Client: A lone tyrosine sits in a loop at this site, among charged residues and between two strands. The target is a peptidoglycan binding domain-containing protein from Candidatus Levybacteria, possibly just one domain of it.

Target sequence: MQQTKKQKLRVKRKKFGLVLMLTGYSILLLTGFSYLVQLRFFPDALISPISKQSFASIAAVLERKKIAYESIEKIDNYYLIRMKDNGEVLIPDKKNLEEQVSSLQLILARLKIEGKTFRRLDFRYEKTVILF

Starting minibinder, 82 residues: KVPLLMLEDDEEMFRYILEIVEEDIEDPEELREVKEELFEIFRRARRRGRGGRRRRRRREREVMREIERVLRRYGIRVYFLP

The predicted pose of the binder on its target:
């Protein structure tokens, strides 16, 4: 009677292995197919909607905090903001925009008190870089 | 596009500083001199010291101040904020 139990366990292990292989293969196919569909039918979907929404977000934050700017341009993974009375500001798109614009506001206020203007203010790195 | 994921932030920032120097200094001999000083600072900074997060941050601050001092001698006003 105990041999029958061991035979059932051997069959269960073979089916379990098959299921794992089919599951893994299916995941790879779904991932690859999804990627190909995105490239073929929606080549701009990964970039265009996010870029447009992020642009509106940074302009809205700047205007809400009453920061005067001439233009905003998206370059790869950061925003280039040309200022009216200063040079340019570079803000990375992967950091919290509210925090970055608040830091910009504080720096602008401090530089105004000191009577200084900058050529470039760069937030893309771990340390903020000011070039005069 | 995506940033260069293979580069560390410190290396990318250092290359950025070199670009600023190349824009501002016209004299080839001065340019060579400042680049040599900056490369030496960077080379020393890449050697790993022992210690935790606090020692690393202090070393990074000292390196940034040294870069600022070197650049100021050549009339380049670059500052790093925390």
């Amino acid at each position: 009677m105990q041999q029958t139990k061991k035979q059932k366990l051997r069959v269960k292990r073979k089916k379990f292995g098959l299921v794992l292989m089919l599951t893994g293969y299916s995941i790879l196919l779904l991932t690859g197919f999804s990627y190909l569909v995105q490239l073929r039918f929606f080549p701009d979907a990964l970039i265009s909607p996010i870029s447009k929404q992020s642009f509106a977000s940074i302009a809205a934050v700047l205007e809400r905090k009453k920061i005067a700017y001439e233009s905003i341009e998206k370059i790869d993974n950061y925003y280039l903001i040309r200022m009216k009375d200063n040079g340019e500001v570079l803000i990375p798109d992967k950091k919290n925009l509210e925090e970055q614009v608040s830091s910009l506001q504080l720096i602008l206020a401090r530089l105004k008190i000191e009577g200084k203007t900058f050529r470039r203010l760069d937030f893309r790195y771990e340390k903020t870089v000011i070039l005069f | 596009k995506v940033p260069l994921l293979m580069l560390e932030d410190d290396e990318e920032m250092f290359r950025y500083i070199l670009e600023i120097v190349e824009e501002d200094i016209e004299d080839p001999e001065e340019l060579r001199e400042v680049k040599e000083e900056l490369f030496e600072i960077f080379r020393r900074a890449r050697r790993r010291g022992r210690g935790g997060r606090r020692r690393r941050r202090r070393r990074e601050r000292e390196v940034m101040r040294e870069i600022e001092r070197v650049l100021r001698r050549y009339g380049i006003r670059v500052y790093f904020l925390p």

How do they fit together?

Consultant: All structures and outcomes here are computed, and none is measured. The binder's first helix lies against that tyrosine, the target's Tyr125, while its last strand pairs with the target's strand from Thr128 to Phe132. Mutations are always in the binder, and residues numbered above 100 are always the target's.

Client: The first round is D9A. Asp9, in the first helix, only grazes Tyr125. What happens?

Consultant: The ranking is essentially unchanged, so the starting design remains the current lead. Ala9 has no lasting target contact, suggesting that the aspartate contributes little here.

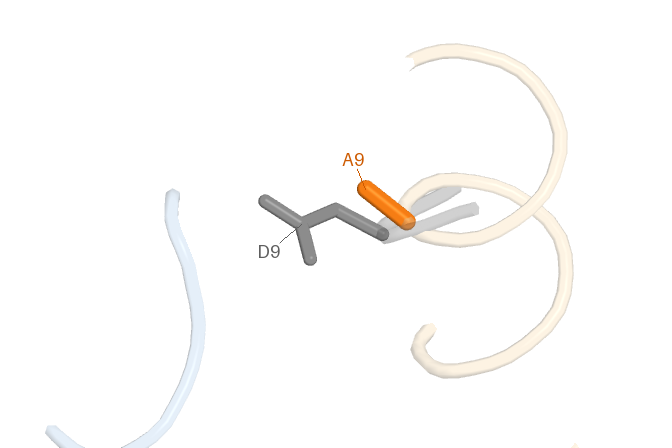
D9A with the old binder overlaid on the new pose, old side chain gray and new orange; target residues would be blue, but none is close enough to draw. These views use one predicted model apiece and draw its polar contacts as dashes; only those that persist from model to model count as bonds in the text.

Client: What about R77D? Arg77, in the loop before the binder's strand, packs against Phe132 and shares a backbone hydrogen bond with it.

Consultant: It is predicted to stabilize the complex and becomes the current lead. Asp77 keeps both interactions, and the binder's Met64 now touches Lys127. The local contacts don't explain the gain, though less positive charge may suit a site rich in arginine and lysine.

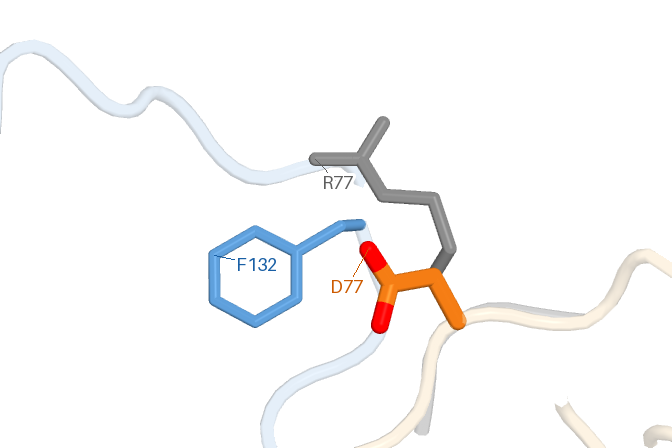
R77D beside the target's Phe132, with the old binder overlaid on the new pose.

Client: Next comes D9A+R56Y. In this design Asp9 sits near the similarly charged Glu126, while Arg56, in the third helix, has no steady target contact.

Consultant: The pair comes out ahead in the prediction and is carried forward. Ala9 brushes Glu126, and Tyr56 makes no lasting contact. Relief of charge repulsion is plausible, but D9A alone made no clear difference earlier, so neither mutation can take sole credit.

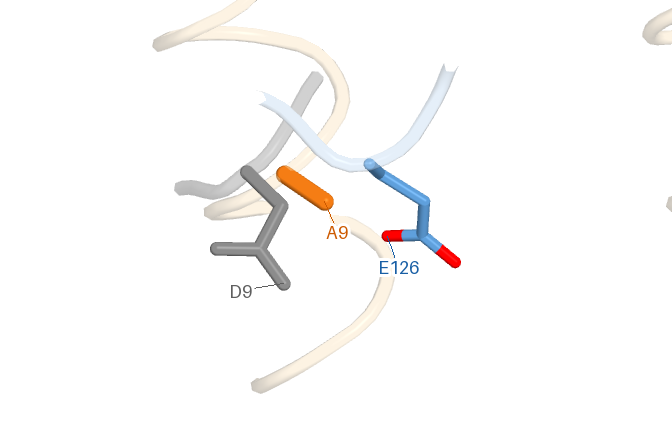
D9A near the target's Glu126.

Client: And A9M+E23Y? Ala9 just reaches Glu126, and Glu23, further along that helix, forms a salt bridge with Arg120.

Consultant: Computed binding goes down, and the current lead stays. Met9 rests against Glu126, but Tyr23 finds no steady partner, and the binder's Met13 loses touch with Val129. The missing salt bridge is a likely cost, although this round doesn't isolate it.

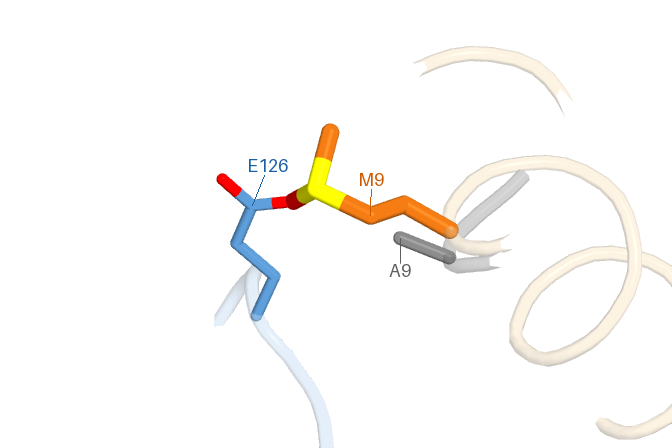
A9M beside the target's Glu126.

Client: Consider Y16F+F80I. Tyr16, in the first helix, hydrogen bonds to Arg120 and Asp122 and packs against Asp122, Tyr125 and Val129. Phe80, on the strand, rests on Val129.

Consultant: Predicted affinity is far lower, so both are dropped. Phe16 touches Arg120, Tyr125 and Val129 but lacks the hydroxyl for those hydrogen bonds. Ile80 contacts Lys127 instead of Val129. The binder's Tyr79 gains a hydrogen bond to Lys116 and packing on Phe132, evidently too little to compensate. Either mutation could be responsible.

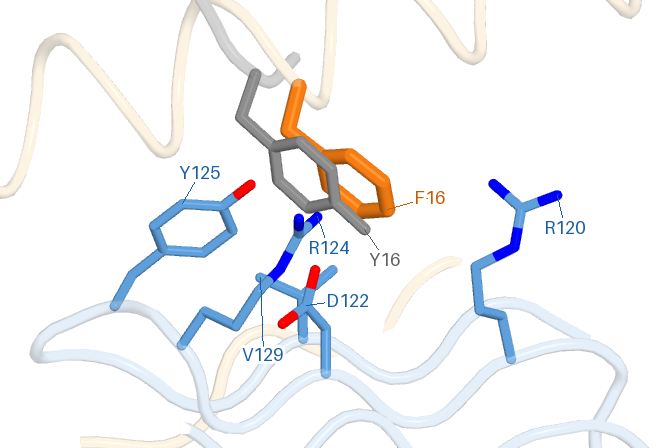
Y16F among the target's Arg120, Asp122, Arg124, Tyr125 and Val129.

Client: How does M13I+Y79L fare? Met13, in the first helix, touches Tyr125, Lys127 and Val129. Tyr79, on the strand, packs against Ile130 and makes a backbone hydrogen bond to it.

Consultant: It ranks higher and takes over as the current lead. Ile13 touches only Tyr125, Leu79 keeps both interactions with Ile130, and the binder's Leu81 loses its packing on Thr128. Leucine may fit neatly against Ile130, but the reduced contacts don't account for the improvement.

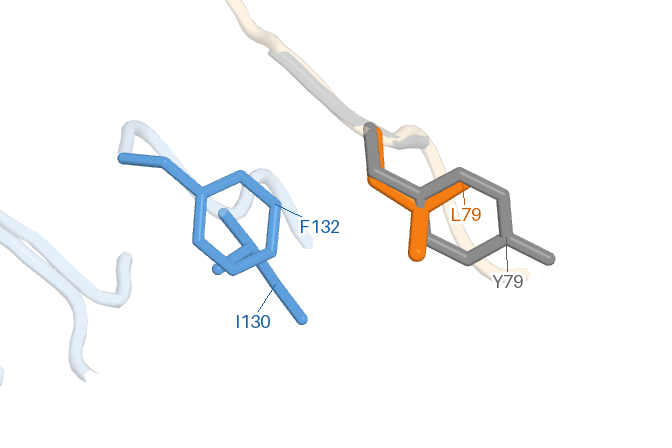
Y79L with the target's Ile130 and Phe132.

Client: Then L79Y+L81I. Leu79 pairs with and packs against Ile130. Leu81 lies against Ile107 and Ile130, with its backbone hydrogen bonded to Thr128.

Consultant: This variant comes out behind in the prediction, and both leucines stay. The contacts survive, Ile81 adds packing on Thr128, and the binder's Glu60 is no longer close to the like-charged Glu126. None of that explains a decline. Leucine's shape may simply fit better at one or both positions.

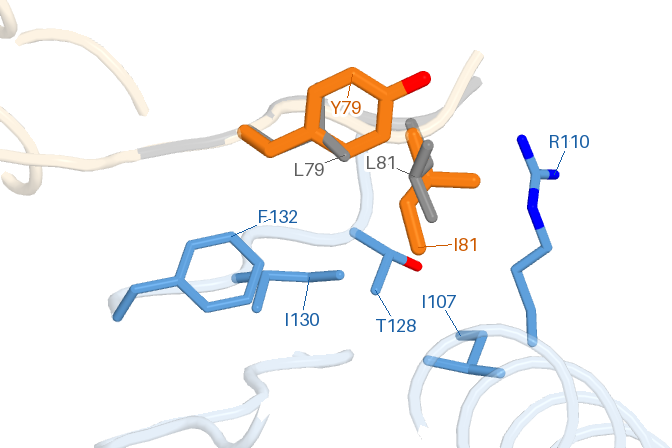
L79Y+L81I with the target's Ile107, Arg110, Thr128, Ile130 and Phe132.

Client: What of L81Y alone, replacing the leucine that touches Ile107 and Ile130 and pairs with Thr128?

Consultant: It is predicted to destabilize the complex and is set aside. Tyr81 keeps the backbone bond and the Ile130 contact, but leaves Ile107 to pack against and hydrogen bond with Arg110. That polar interaction seems a poor exchange for hydrophobic packing against both isoleucines.

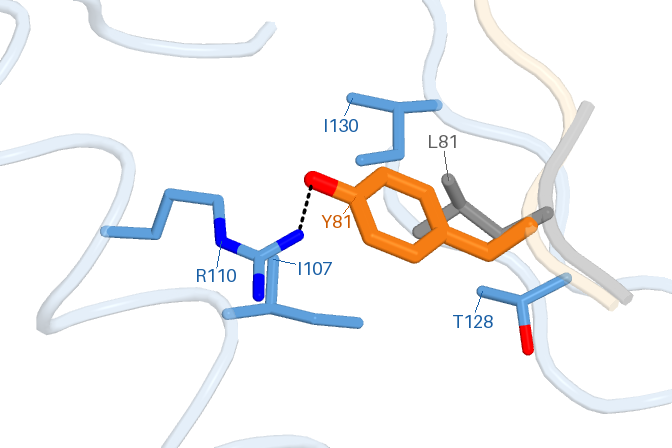
L81Y with the target's Ile107, Arg110, Thr128 and Ile130.

Client: F80Y adds a hydroxyl to the ring resting on Val129. What does that do?

Consultant: Computed binding goes down sharply, so Phe80 stays. Tyr80 still touches Val129, and Leu81 regains Thr128, so the contacts offer no explanation. Perhaps the space is tight and nonpolar, with no room or partner for a hydroxyl.

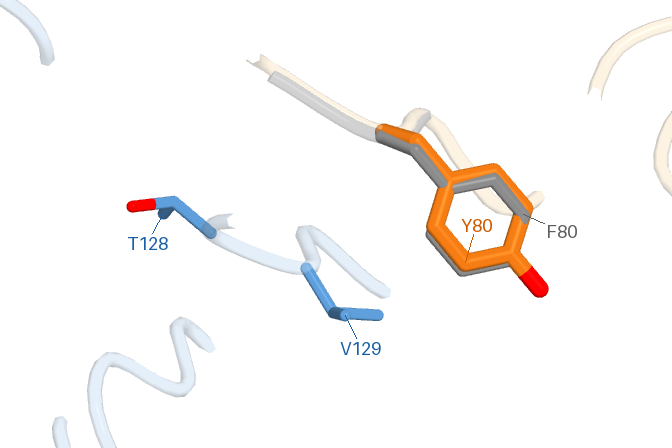
F80Y beside the target's Thr128 and Val129.

Client: Take E12W+F80D. Glu12, in the first helix, lies against Tyr125, and Phe80 against Val129.

Consultant: The pair ranks far lower and is discarded. The prediction yields no reliable bound arrangement, so no new contacts can be described. A carboxylate in place of a hydrophobic ring is the natural suspect, though Trp12 may contribute.

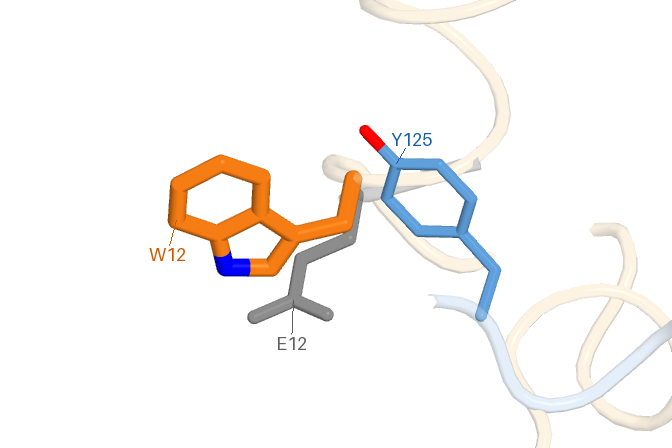
E12W near the target's Tyr125, with the variant overlaid on the earlier design's pose.

Client: And F80W, putting a larger aromatic where Phe80 meets Val129?

Consultant: Predicted affinity is much lower, leaving the current lead in place. Trp80 still contacts Val129. Taken with the tyrosine result, this suggests that being aromatic is not enough, and that the position needs phenylalanine's size and nonpolar character.

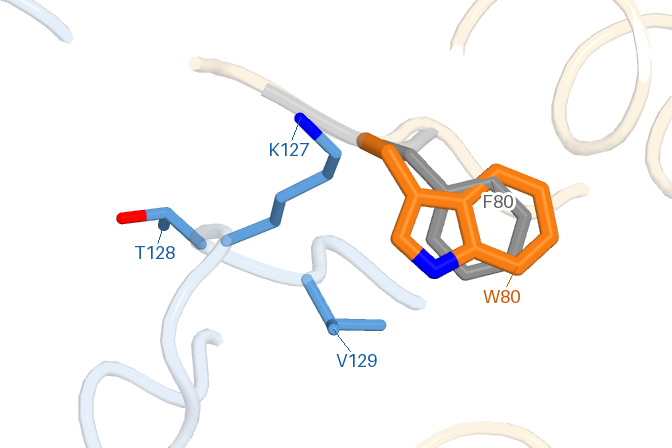
F80W with the target's Lys127, Thr128 and Val129, the old binder overlaid on the new pose.

Client: What about A9H? In the current lead, Ala9 packs against Glu126.

Consultant: The two rank about level, and alanine is kept. His9 retains the packing and adds a hydrogen bond to Glu126. If that bond is exposed, it may merely replace bonds to water.

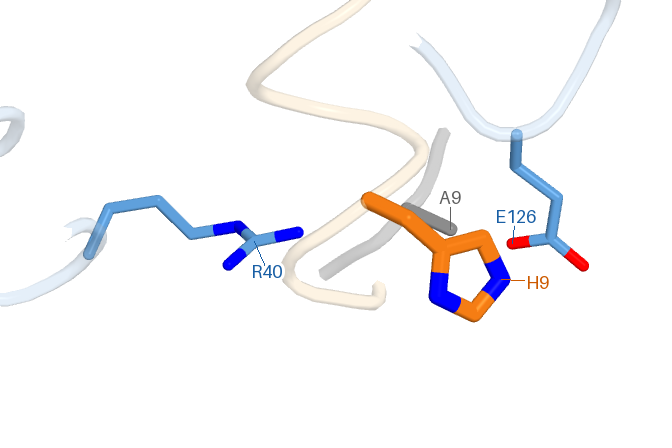
A9H with the target's Arg40 and Glu126, the old binder overlaid on the new pose.

Client: I20V shortens the first-helix residue that rests on Leu131. How does it compare?

Consultant: It comes out behind in the prediction, so Ile20 stays. Val20 still reaches Leu131, but the binder's Tyr16 loses both its hydrogen bond and its packing with Asp122. The extra carbon of isoleucine may help seat the helix so that the tyrosine lines up.

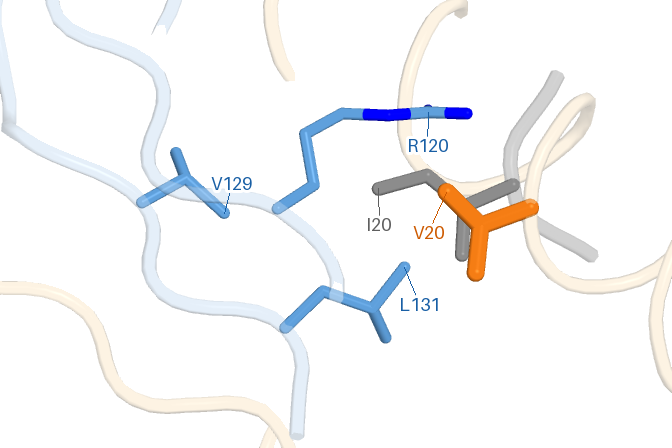
I20V with the target's Arg120, Val129 and Leu131.

Client: Now D10A+I13L, both in the first helix. Asp10 has no stable target contact, and Ile13 touches Tyr125.

Consultant: Computed binding goes up, making this the current lead. Ala10 grazes Glu126, and Leu13 reaches Lys127 as well as Tyr125, while the binder's Met64 loses Lys127. Leucine may fit the loop better, one less acid near Glu126 may help, and both new residues favor helices. Their contributions can't be separated.

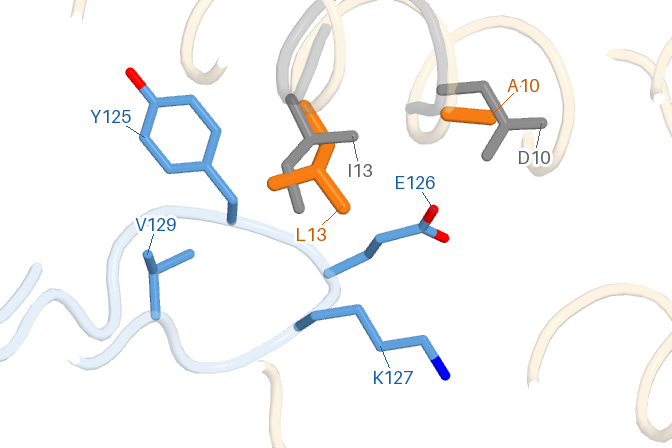
D10A+I13L with the target's Tyr125, Glu126, Lys127 and Val129.

Client: What about D24N+R72K? Asp24, in the first helix, makes a salt bridge with Arg119. Arg72, in the third, has no steady target contact.

Consultant: Predicted affinity hardly moves, and neither is adopted. Asn24 hydrogen bonds to Arg119, while Lys72 has no lasting contact either. A neutral polar partner appears able to stand in for the charged one here.

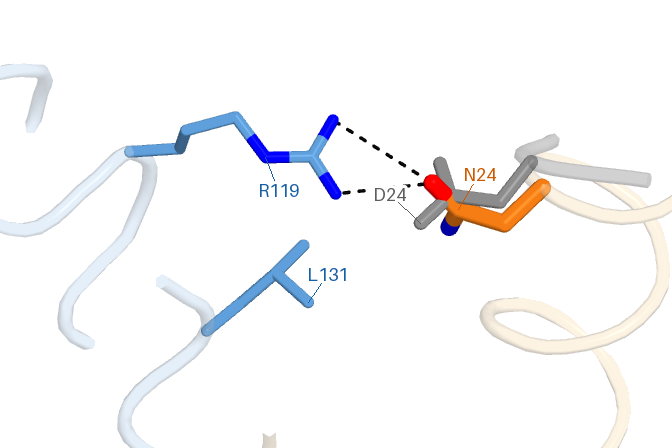
D24N with the target's Arg119 and Leu131.

Client: And E12V+D24W, where Glu12 packs against Tyr125 and Asp24 bridges to Arg119?

Consultant: That ranks lower and is not kept. Val12 still touches Tyr125, Trp24 lies against Arg119, and Met64 regains Lys127. Packing may be an inadequate substitute for a polar bond to the arginine, but valine's weak helix preference could also matter.

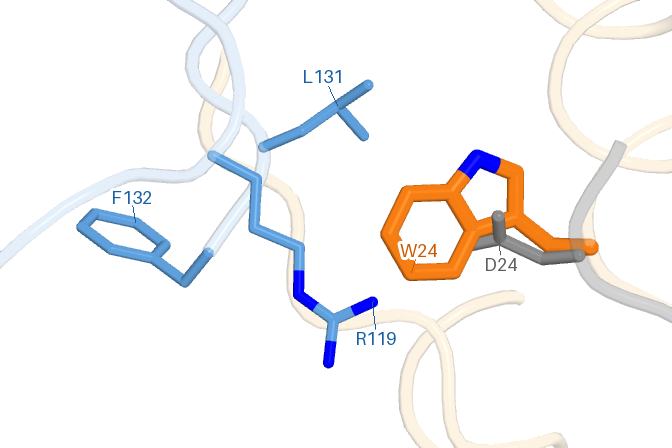
D24W with the target's Arg119, Leu131 and Phe132.

Client: Which design is best overall?

Consultant: The one carrying D9A+D10A+M13L+R56Y+R77D+Y79L. It ranks far higher than the start, with a confidently predicted interface.

Final sequence: KVPLLMLEAAEELFRYILEIVEEDIEDPEELREVKEELFEIFRRARRRGRGGRRRYRRREREVMREIERVLRRYGIDVLFLP

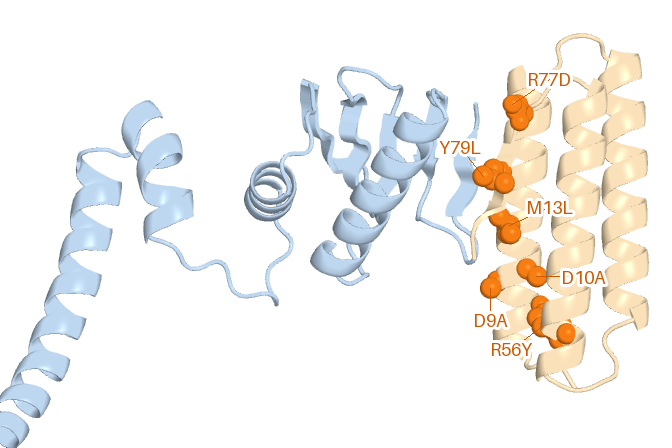
The whole final complex, target pale blue and binder pale orange, with side chains that differ from the start as orange spheres.

Client: So what does this target want from a binder?

Consultant: The predictions favor a binder strand paired by backbone hydrogen bonds to Thr128, Ile130 and Phe132, with closely fitted hydrophobic side chains: Val78 on Leu131, Leu79 on Ile130, Phe80 on Val129, and Leu81 against Ile107 and Ile130. Just before the strand, they prefer Asp77 to arginine.

Along the first helix, they favor Ile20 on Leu131 and designs with Glu12 and Leu13 against Tyr125, Tyr16 hydrogen bonded to Arg120 and Asp122, Glu23 paired with Arg120, and a polar partner for Arg119 at position 24. Apart from Ile20, that support comes from combined mutations. Small neutral residues at 9 and 10 appear to suit the neighborhood of Glu126.

The predictions argue against shortening Ile20, putting tyrosine at 81, or, probably, trading the polar partners of the target's arginines for aromatic bulk. Above all, they favor keeping Phe80, since every variant that replaces it ranks far lower.